A lone tryptophan sits amid the largely helical, methionine-rich surface of this target, a phasin domain-containing protein from Caenispirillum salinarum. A 94-residue minibinder lies along that surface with two helices. Every structure here is generated by a model, and every effect on binding is predicted from those structures, not measured.

Target sequence: MADDAVKTQQKQADRAQQVTNEAETKMIEAGKHLRTEGFEIVQHGFRRWQEAQFEMMRAGSDIMLLQMDAMSKLSGVRKPEDAVAVSQDAMQAVQARMTEYMQRSADLAARQMQDMTEAFGARA

Starting binder sequence: LKKELSKVQAKYFQLKAKQLKLFIEFIDKFVELYDLMKKGSNPEKMKKLSKELEEIAKEMAKIAGQKFPLIIEANKLLQAVAAEIASSGSSSSS

The two are predicted to dock like this:
Amino acid sequence: MADDAVKTQQKQADRAQQVTNEAETKMIEAGKHLRTEGFEIVQHGFRRWQEAQFEMMRAGSDIMLLQMDAMSKLSGVRKPEDAVAVSQDAMQAVQARMTEYMQRSADLAARQMQDMTEAFGARA
Amino acid sequence: LKKELSKVQAKYFQLKAKQLKLFIEFIDKFVELYDLMKKGSNPEKMKKLSKELEEIAKEMAKIAGQKFPLIIEANKLLQAVAAEIASSGSSSSS
Repeated sequence: MADDAVKTQQKQADRAQQVTNEAETKMIEAGKHLRTEGFEIVQHGFRRWQEAQFEMMRAGSDIMLLQMDAMSKLSGVRKPEDAVAVSQDAMQAVQARMTEYMQRSADLAARQMQDMTEAFGARA
Repeated sequence: LKKELSKVQAKYFQLKAKQLKLFIEFIDKFVELYDLMKKGSNPEKMKKLSKELEEIAKEMAKIAGQKFPLIIEANKLLQAVAAEIASSGSSSSS
């Protein structure tokens, strides 16, 4: 009732999810369109760019949601030492997700270089 | 502190929605430019679309830069909330 900030946060999270769903649909539609009409290197380059952008935004969302989950758990904490434990677990989860993002970003960069090598310098 | 964290999270998701809308617009304009490139026609429209795509990409990067500090701030506020609860729940927990 007096939680206007929480109500606003929930509204913005819901809006972001709605736009996320719309973006996924657009990626699928664009992929179908480009697949039928074009230069393979442009198609692959655009797809890799889309994947990189979407993964960056997803990683940030995942981290924010981990923090929201931790806050929800803190609301139910009965012992002071459990609040510290919840916070430490959330910090470890955030660090793990950031590490995963960095690994996926490096993997996407490597795939992009492979796509370019195959397009311009195929040795087969 | 909890209210402050909620405001940071709300701002984060607001920026994410804005960035995603730009991402959708980029996709639409890129597909339009791609179709014009295949036809080899309408170079004035192709030039306009290329400039618009550049501006959208710049704005997306700007928003990405605004979102990162919010993740850091949210983490700091979460830790502060946990510490406040820990200290206010019992004076003998130290």

All mutations are in the binder. Each mutant is made from the running best and compared with it, beginning with the starting design.

## Position 17

How would you characterise the effect of A17T? It is neutral: predicted binding is essentially unaltered. The alanine in the binder's first helix touches target R15 and A16. Threonine keeps the R15 contact and hydrogen-bonds to the backbone of A16, while binder A10 loses target Q12. These small changes may offset one another, and the mutation is set aside.

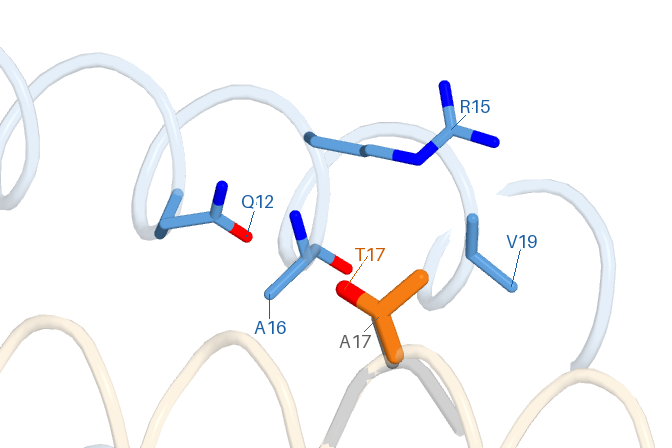
A17T near target Q12, R15, A16 and V19, with the old side chain gray, the new one orange and the target's residues blue. Only one of the repeated predictions is pictured each time, with dashes for its possible hydrogen bonds; the text goes by what most predictions agree on, which may be fewer bonds.

## Positions 26 and 82

With F26M+A82G, does the binder become less sticky? Yes, the model has it less sticky. In the first helix, F26 rests against two target aromatics, F46 and W49, whereas methionine reaches only W49. In the second, glycine gives up most of the alanine's contact with target L74 and is also a poor helix former. Either mutation could be responsible, and neither is kept.

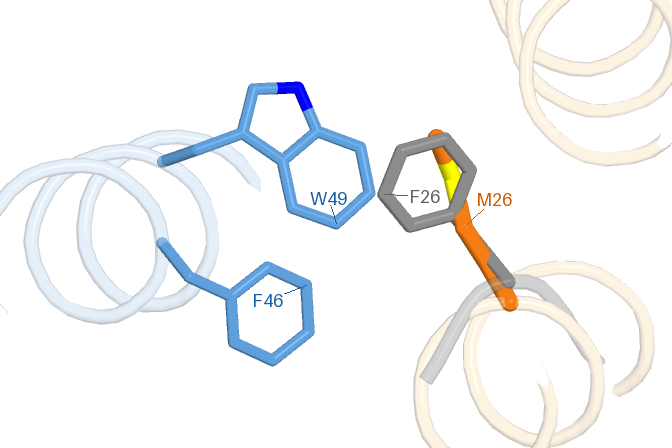
F26M beside target F46 and W49.

## Position 13

If we introduce F13I, should we expect the binder to improve? No, expect a decline. Binder F13 nestles between two stretches of the target, meeting Q12, A13 and A16 on one side and M64, L65 and M68 on the other. Isoleucine cannot be placed with confidence, so its contacts are uncertain. A shorter, branched side chain probably cannot span this space as the ring does. F13 stays.

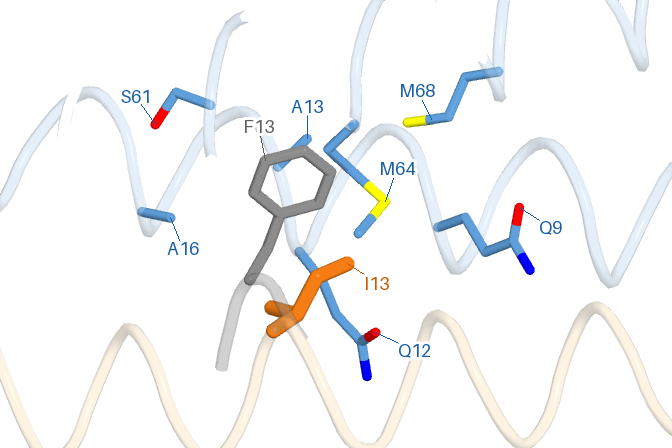
F13I among target Q12, A13, A16, M64 and M68.

## Positions 10, 12 and 13

Does A10L+Y12V+F13M raise, lower or preserve binding? It lowers predicted binding. Leucine at 10 keeps target Q12 but loses T8 and Q9. Binder Y12 lies against target G60, S61 and M64 and hydrogen-bonds to the backbone of the first two; valine retains only M64. Methionine at 13 touches just target Q12 and A13. Removing two neighbouring rings plausibly hollows out the interface, though the blame cannot be divided. All three are dropped.

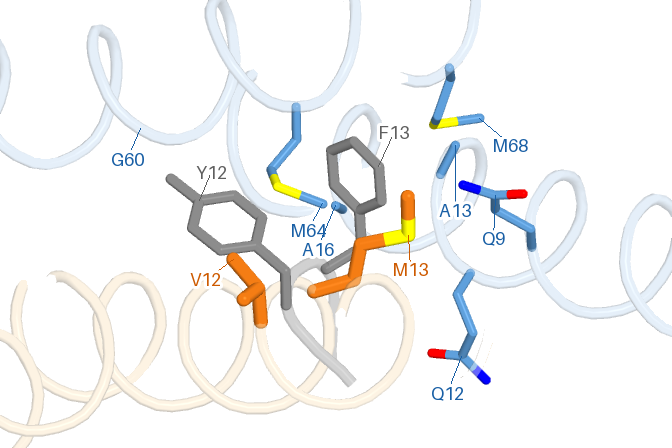
F13M and Y12V with target Q12, A13, A16, G60, M64 and M68.

## Positions 17, 34 and 60

What is the likely effect of A17D+Y34L+M60Q? The prediction is a loss in binding. Aspartate at 17 leaves target R15 and A16 and only grazes V19, forming no salt bridge with the arginine. Leucine at 34 keeps target L34 and V42 but loses the tyrosine's contact with E37 and its hydrogen bond to the G38 backbone. Binder M60 leans on target W49 and Q53, while glutamine scarcely reaches W49. Each position gives something up, and the running best stands.

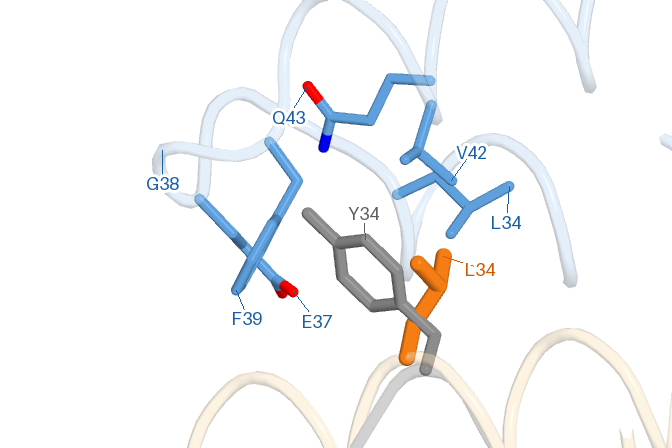
Y34L near target L34, E37, G38 and V42.

## Position 6

Does S6L help or harm binding? Neither, really, according to the model. Near the start of the first helix, serine touches target A5 and V6, and leucine adds Q9. The extra hydrophobic bulk reaches only a polar neighbour, which may be why it earns so little. Serine remains for this round.

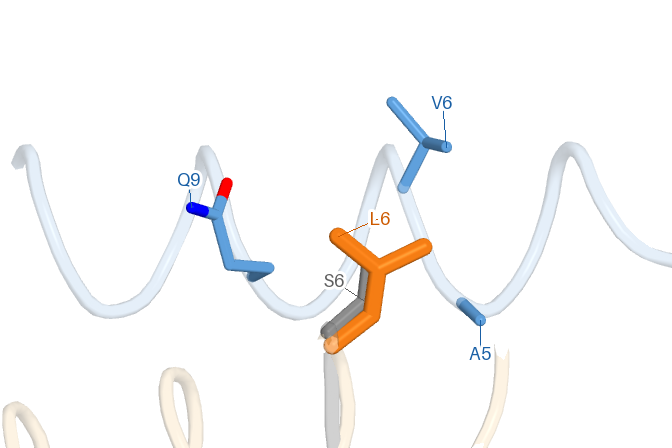
S6L beside target A5, V6 and Q9.

## Position 57

How does A57K affect binding? Favourably: predicted binding improves. The alanine in the second helix has no steady contact with the target, but lysine reaches target W49. Its long aliphatic stem and positive tip both suit a tryptophan ring, which may explain the gain. Elsewhere, binder M37 picks up target F39 and binder K16 loses target A16. This mutant becomes the running best.

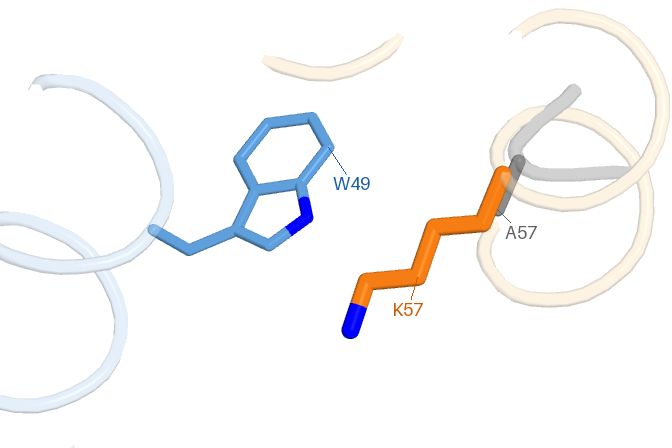
A57K beside target W49.

## Positions 12, 17 and 74

Does Y12F+A17T+A74S make the binder less sticky? No, it is predicted to become stickier. Phenylalanine at 12 still covers target G60, S61 and M64, so the tyrosine's hydrogen bonds seem dispensable here. Threonine at 17 again meets target R15 and bonds to the A16 backbone. Serine at 74, in the second helix, keeps target M64 and adds a hydrogen bond to Q67. A17T was neutral alone in an earlier background, but no mutation can be credited separately. All three join the running best.

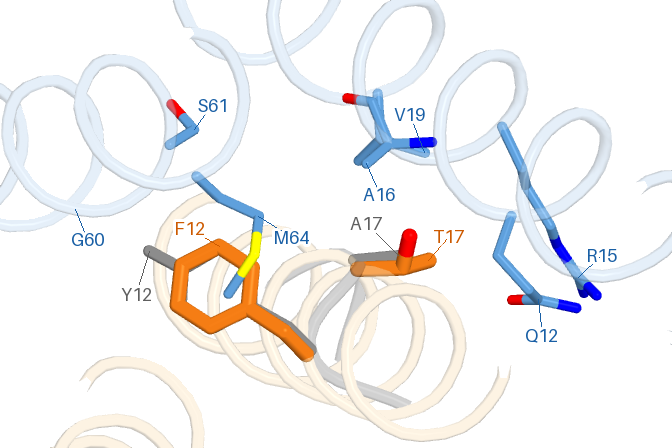
Y12F and A17T with target R15, A16, G60, S61 and M64.

## Positions 14 and 20

Should we expect an improvement from Q14E+L20A? No, expect a large decline. Binder L20 bridges target V19, T20 and M57, while alanine reaches only V19. Glutamate at 14 nearly loses the glutamine's contact with target Q12. A cavity in the middle of the hydrophobic face is the more plausible cause, although L20A is not tested alone. Both are discarded.

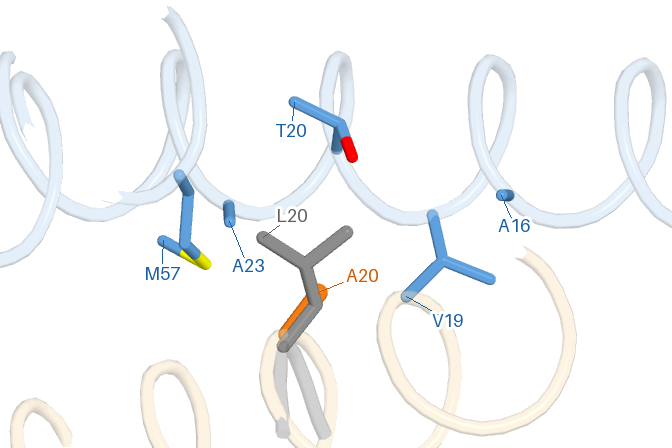
L20A among target V19, T20, A23 and M57.

## Position 75, glutamine

Does N75Q raise, lower or preserve binding? It preserves predicted binding. The asparagine in the second helix only brushes target Q67 and M91. Glutamine, one carbon longer, hydrogen-bonds to Q67. Such a bond may do little more than replace one to water, and the mutation is not adopted.

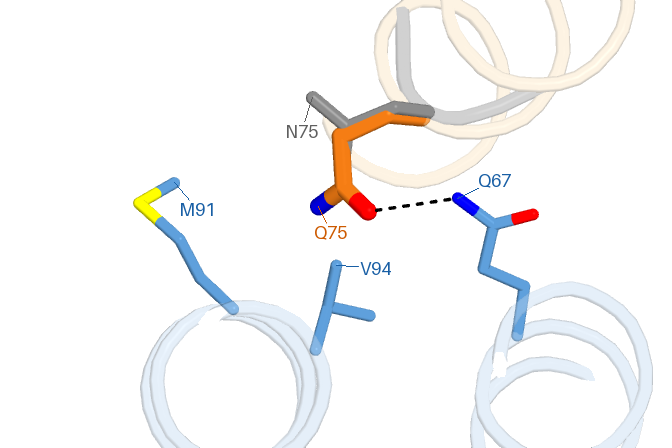
N75Q near target Q67 and M91.

## Position 75, lysine

What is N75K likely to do? The model suggests no real change in binding. Unlike the loosely engaged asparagine, lysine lies against target M91 and makes a hydrogen bond with Q67 that involves the backbone. Binder F13 also gains target S61. With three polar side chains faring alike, position 75 appears tolerant, and N75 stays.

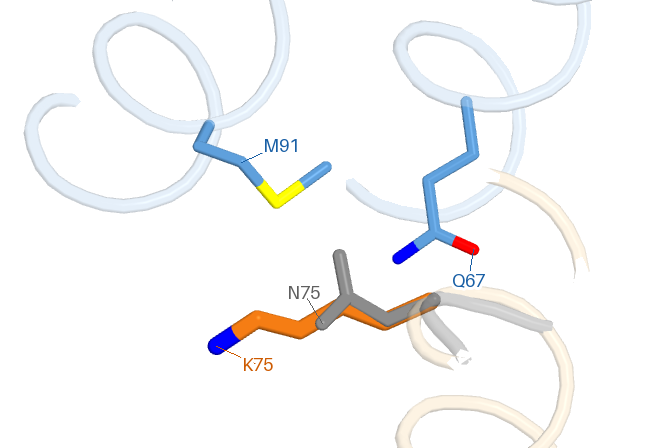
N75K near target Q67 and M91.

## Positions 14, 23 and 57

Does Q14M+F23Y+K57R help or harm? It harms predicted binding. Methionine at 14 keeps target Q12. Tyrosine at 23 retains all the phenylalanine's partners, target A23, M27, W49, Q50, Q53, F54 and M57, and adds a hydrogen bond to the Q50 backbone. Arginine at 57 hardly touches target W49, where lysine rests against it. The weakened tryptophan contact or the cost of burying a hydroxyl could explain the decline. None is carried forward.

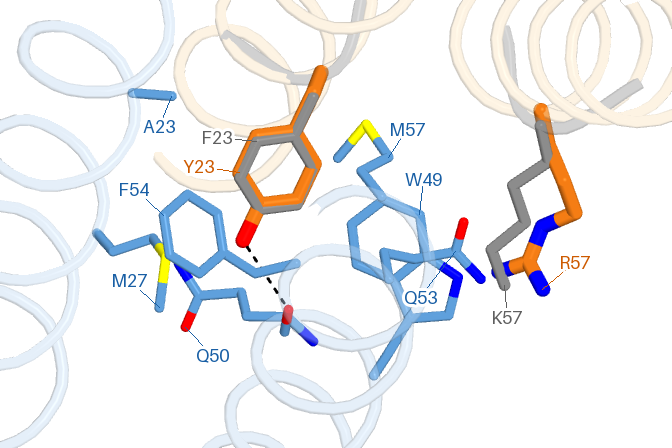
F23Y and K57R with target M27, W49, Q50, Q53, F54 and M57.

## Position 85

How would you describe the effect of I85H? It is neutral, with computed binding about the same. Near the end of the second helix, isoleucine touches target L74 and A83, and histidine keeps only L74. Far away, binder Y34 gains a contact with target Q43. This edge of the interface seems to accept a more polar side chain, but I85 is retained.

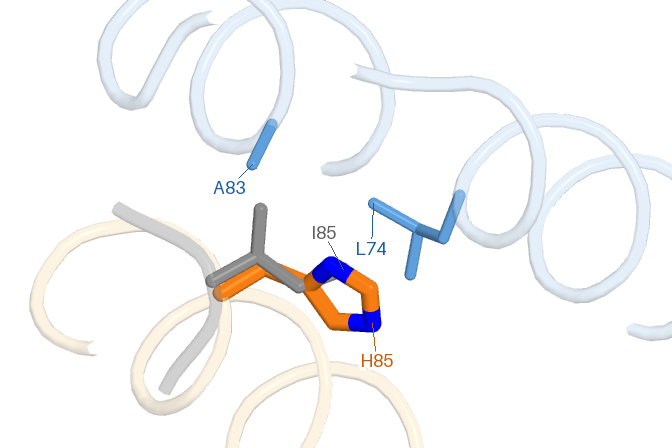
I85H beside target L74 and A83.

## Positions 9, 16 and 34

Is the binder less sticky with Q9W+K16R+Y34L? Yes, it is predicted to be. Tryptophan at 9 adds target M71 to M64 and M68 but forfeits the glutamine's hydrogen bond to target Q9. Arginine at 16 keeps the lysine's bond to target S61 and adds bonds to T20 and the A16 backbone. Leucine at 34 touches only target L34, abandoning the tyrosine's network with E37, G38, F39, V42 and Q43. Y34L has now featured in two declines, which makes it a suspect without isolating it. The running best is unchanged.

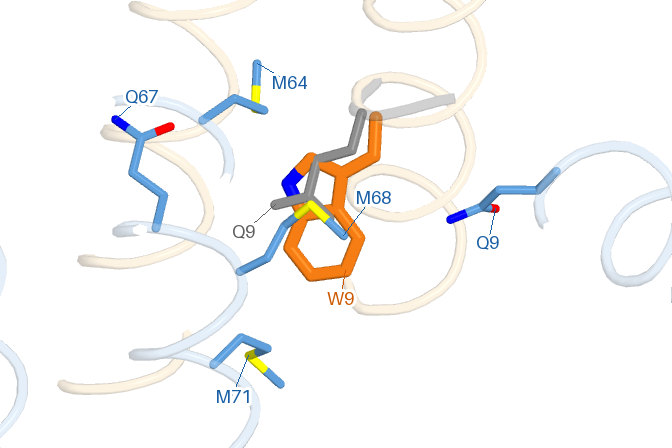
Q9W with target Q9, M64, M68 and M71.

## Position 28

Would we expect D28N to improve the binder? No, expect no meaningful change. Binder D28, midway along the first helix, forms a salt bridge with target K26, which the uncharged asparagine only skims. The ion pair apparently contributes little, as is common where water competes for both charges. D28 stays.

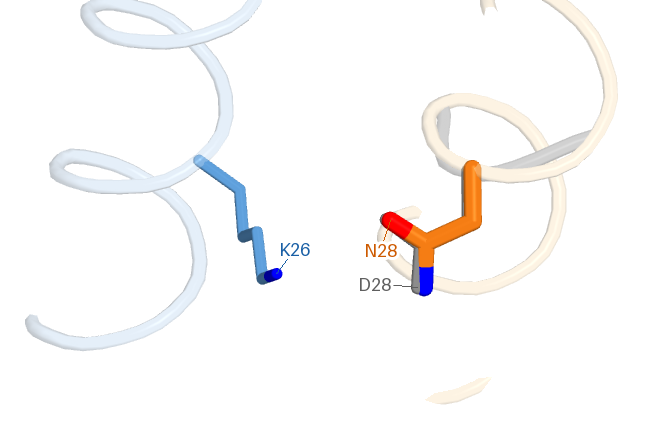
D28N beside target K26.

## Positions 6 and 38

Does S6Y+K38N raise, lower or preserve binding? It raises predicted binding. Serine at 6 touches only target A5 in the running best, while tyrosine spans A5, V6 and M71. Binder K2 also regains target M71. At the other end of the helix, asparagine at 38 keeps target F39 but surrenders the lysine's salt bridge to E37. Leucine at 6 was neutral and did not reach M71, so the ring's longer reach is a plausible explanation, though K38N may contribute. Both enter the running best.

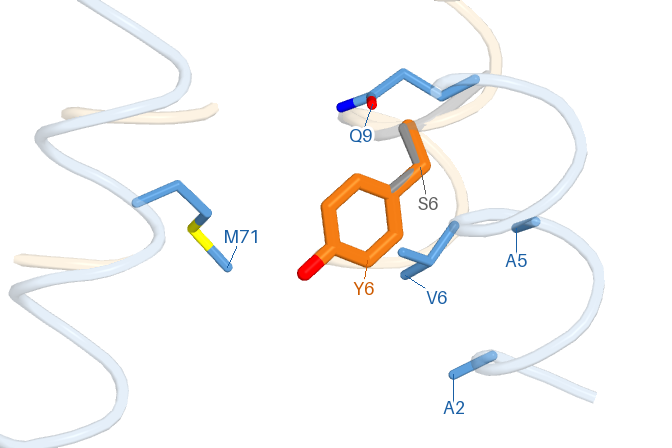
S6Y with target A5, V6 and M71.

## Positions 10 and 19

What is the likely result of A10L+Q19E? A loss in binding is predicted. Binder A10 fits against target T8 and Q9, and leucine trades Q9 for Q12. Glutamate at 19 keeps the glutamine's contact with target M57 but puts a charge beside that hydrophobic side chain. Binder T17 also loses its bond to the target A16 backbone. Crowding at 10 would fit both mutants containing A10L, but the charge could matter too. Neither is kept.

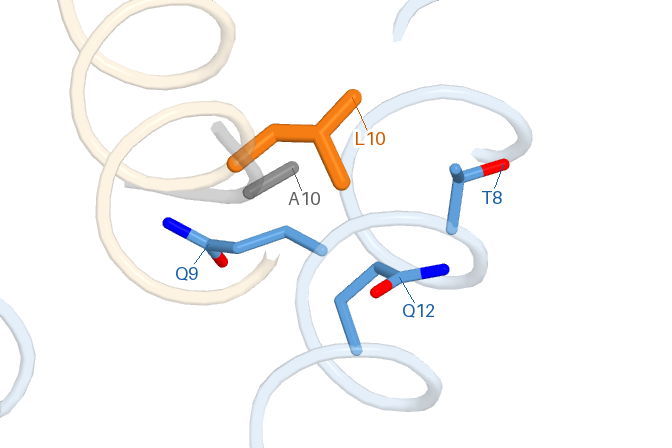
A10L near target T8, Q9 and Q12.

## What the target wants

The best design carries S6Y+Y12F+A17T+K38N+A57K+A74S. It is predicted to bind far better than the starting design, with a confidently modelled interface.

Final binder sequence: LKKELYKVQAKFFQLKTKQLKLFIEFIDKFVELYDLMNKGSNPEKMKKLSKELEEIKKEMAKIAGQKFPLIIESNKLLQAVAAEIASSGSSSSS

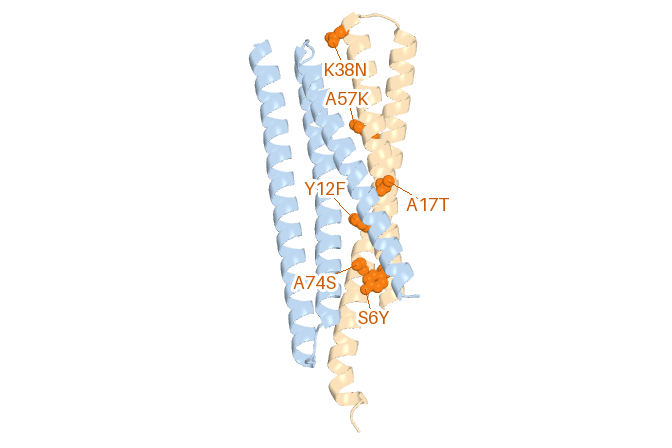
The whole final complex, with the target pale blue, the binder pale orange and the side chains that differ from the start as orange spheres.

The predictions favor a long hydrophobic face on the binder's first helix. Position 13 wants a ring between target A16 and the M64 to M68 stretch, and F13 has the most direct support. Binder F12, L20, F23 and F26 extend that face across target M64, M57, W49 and F46, and Y34 adds a ring that can hydrogen-bond to the target loop around G38. The evidence for these comes from combined mutations. Binder I24, I27, F30 and L78 also line the interface but go untested.

Around this core, the predictions favor lysine at 57 against target W49, the one gain traced to a single mutation. As parts of improved combinations, they also favor tyrosine at 6 reaching target M71, asparagine at 38, and small hydroxyl side chains at 17 and 74 that bond to the target's A16 backbone and Q67. Positions 28, 75 and 85 tolerate the substitutions tried.

The predictions argue against shrinking the large hydrophobic side chains, especially at 13 and probably at 20. More tentatively, they discourage leucine at 10 or 34, tyrosine at 23, arginine at 57 and new acidic residues at 14, 17 or 19. An extra hydrogen bond alone does not reliably improve predicted binding to this target.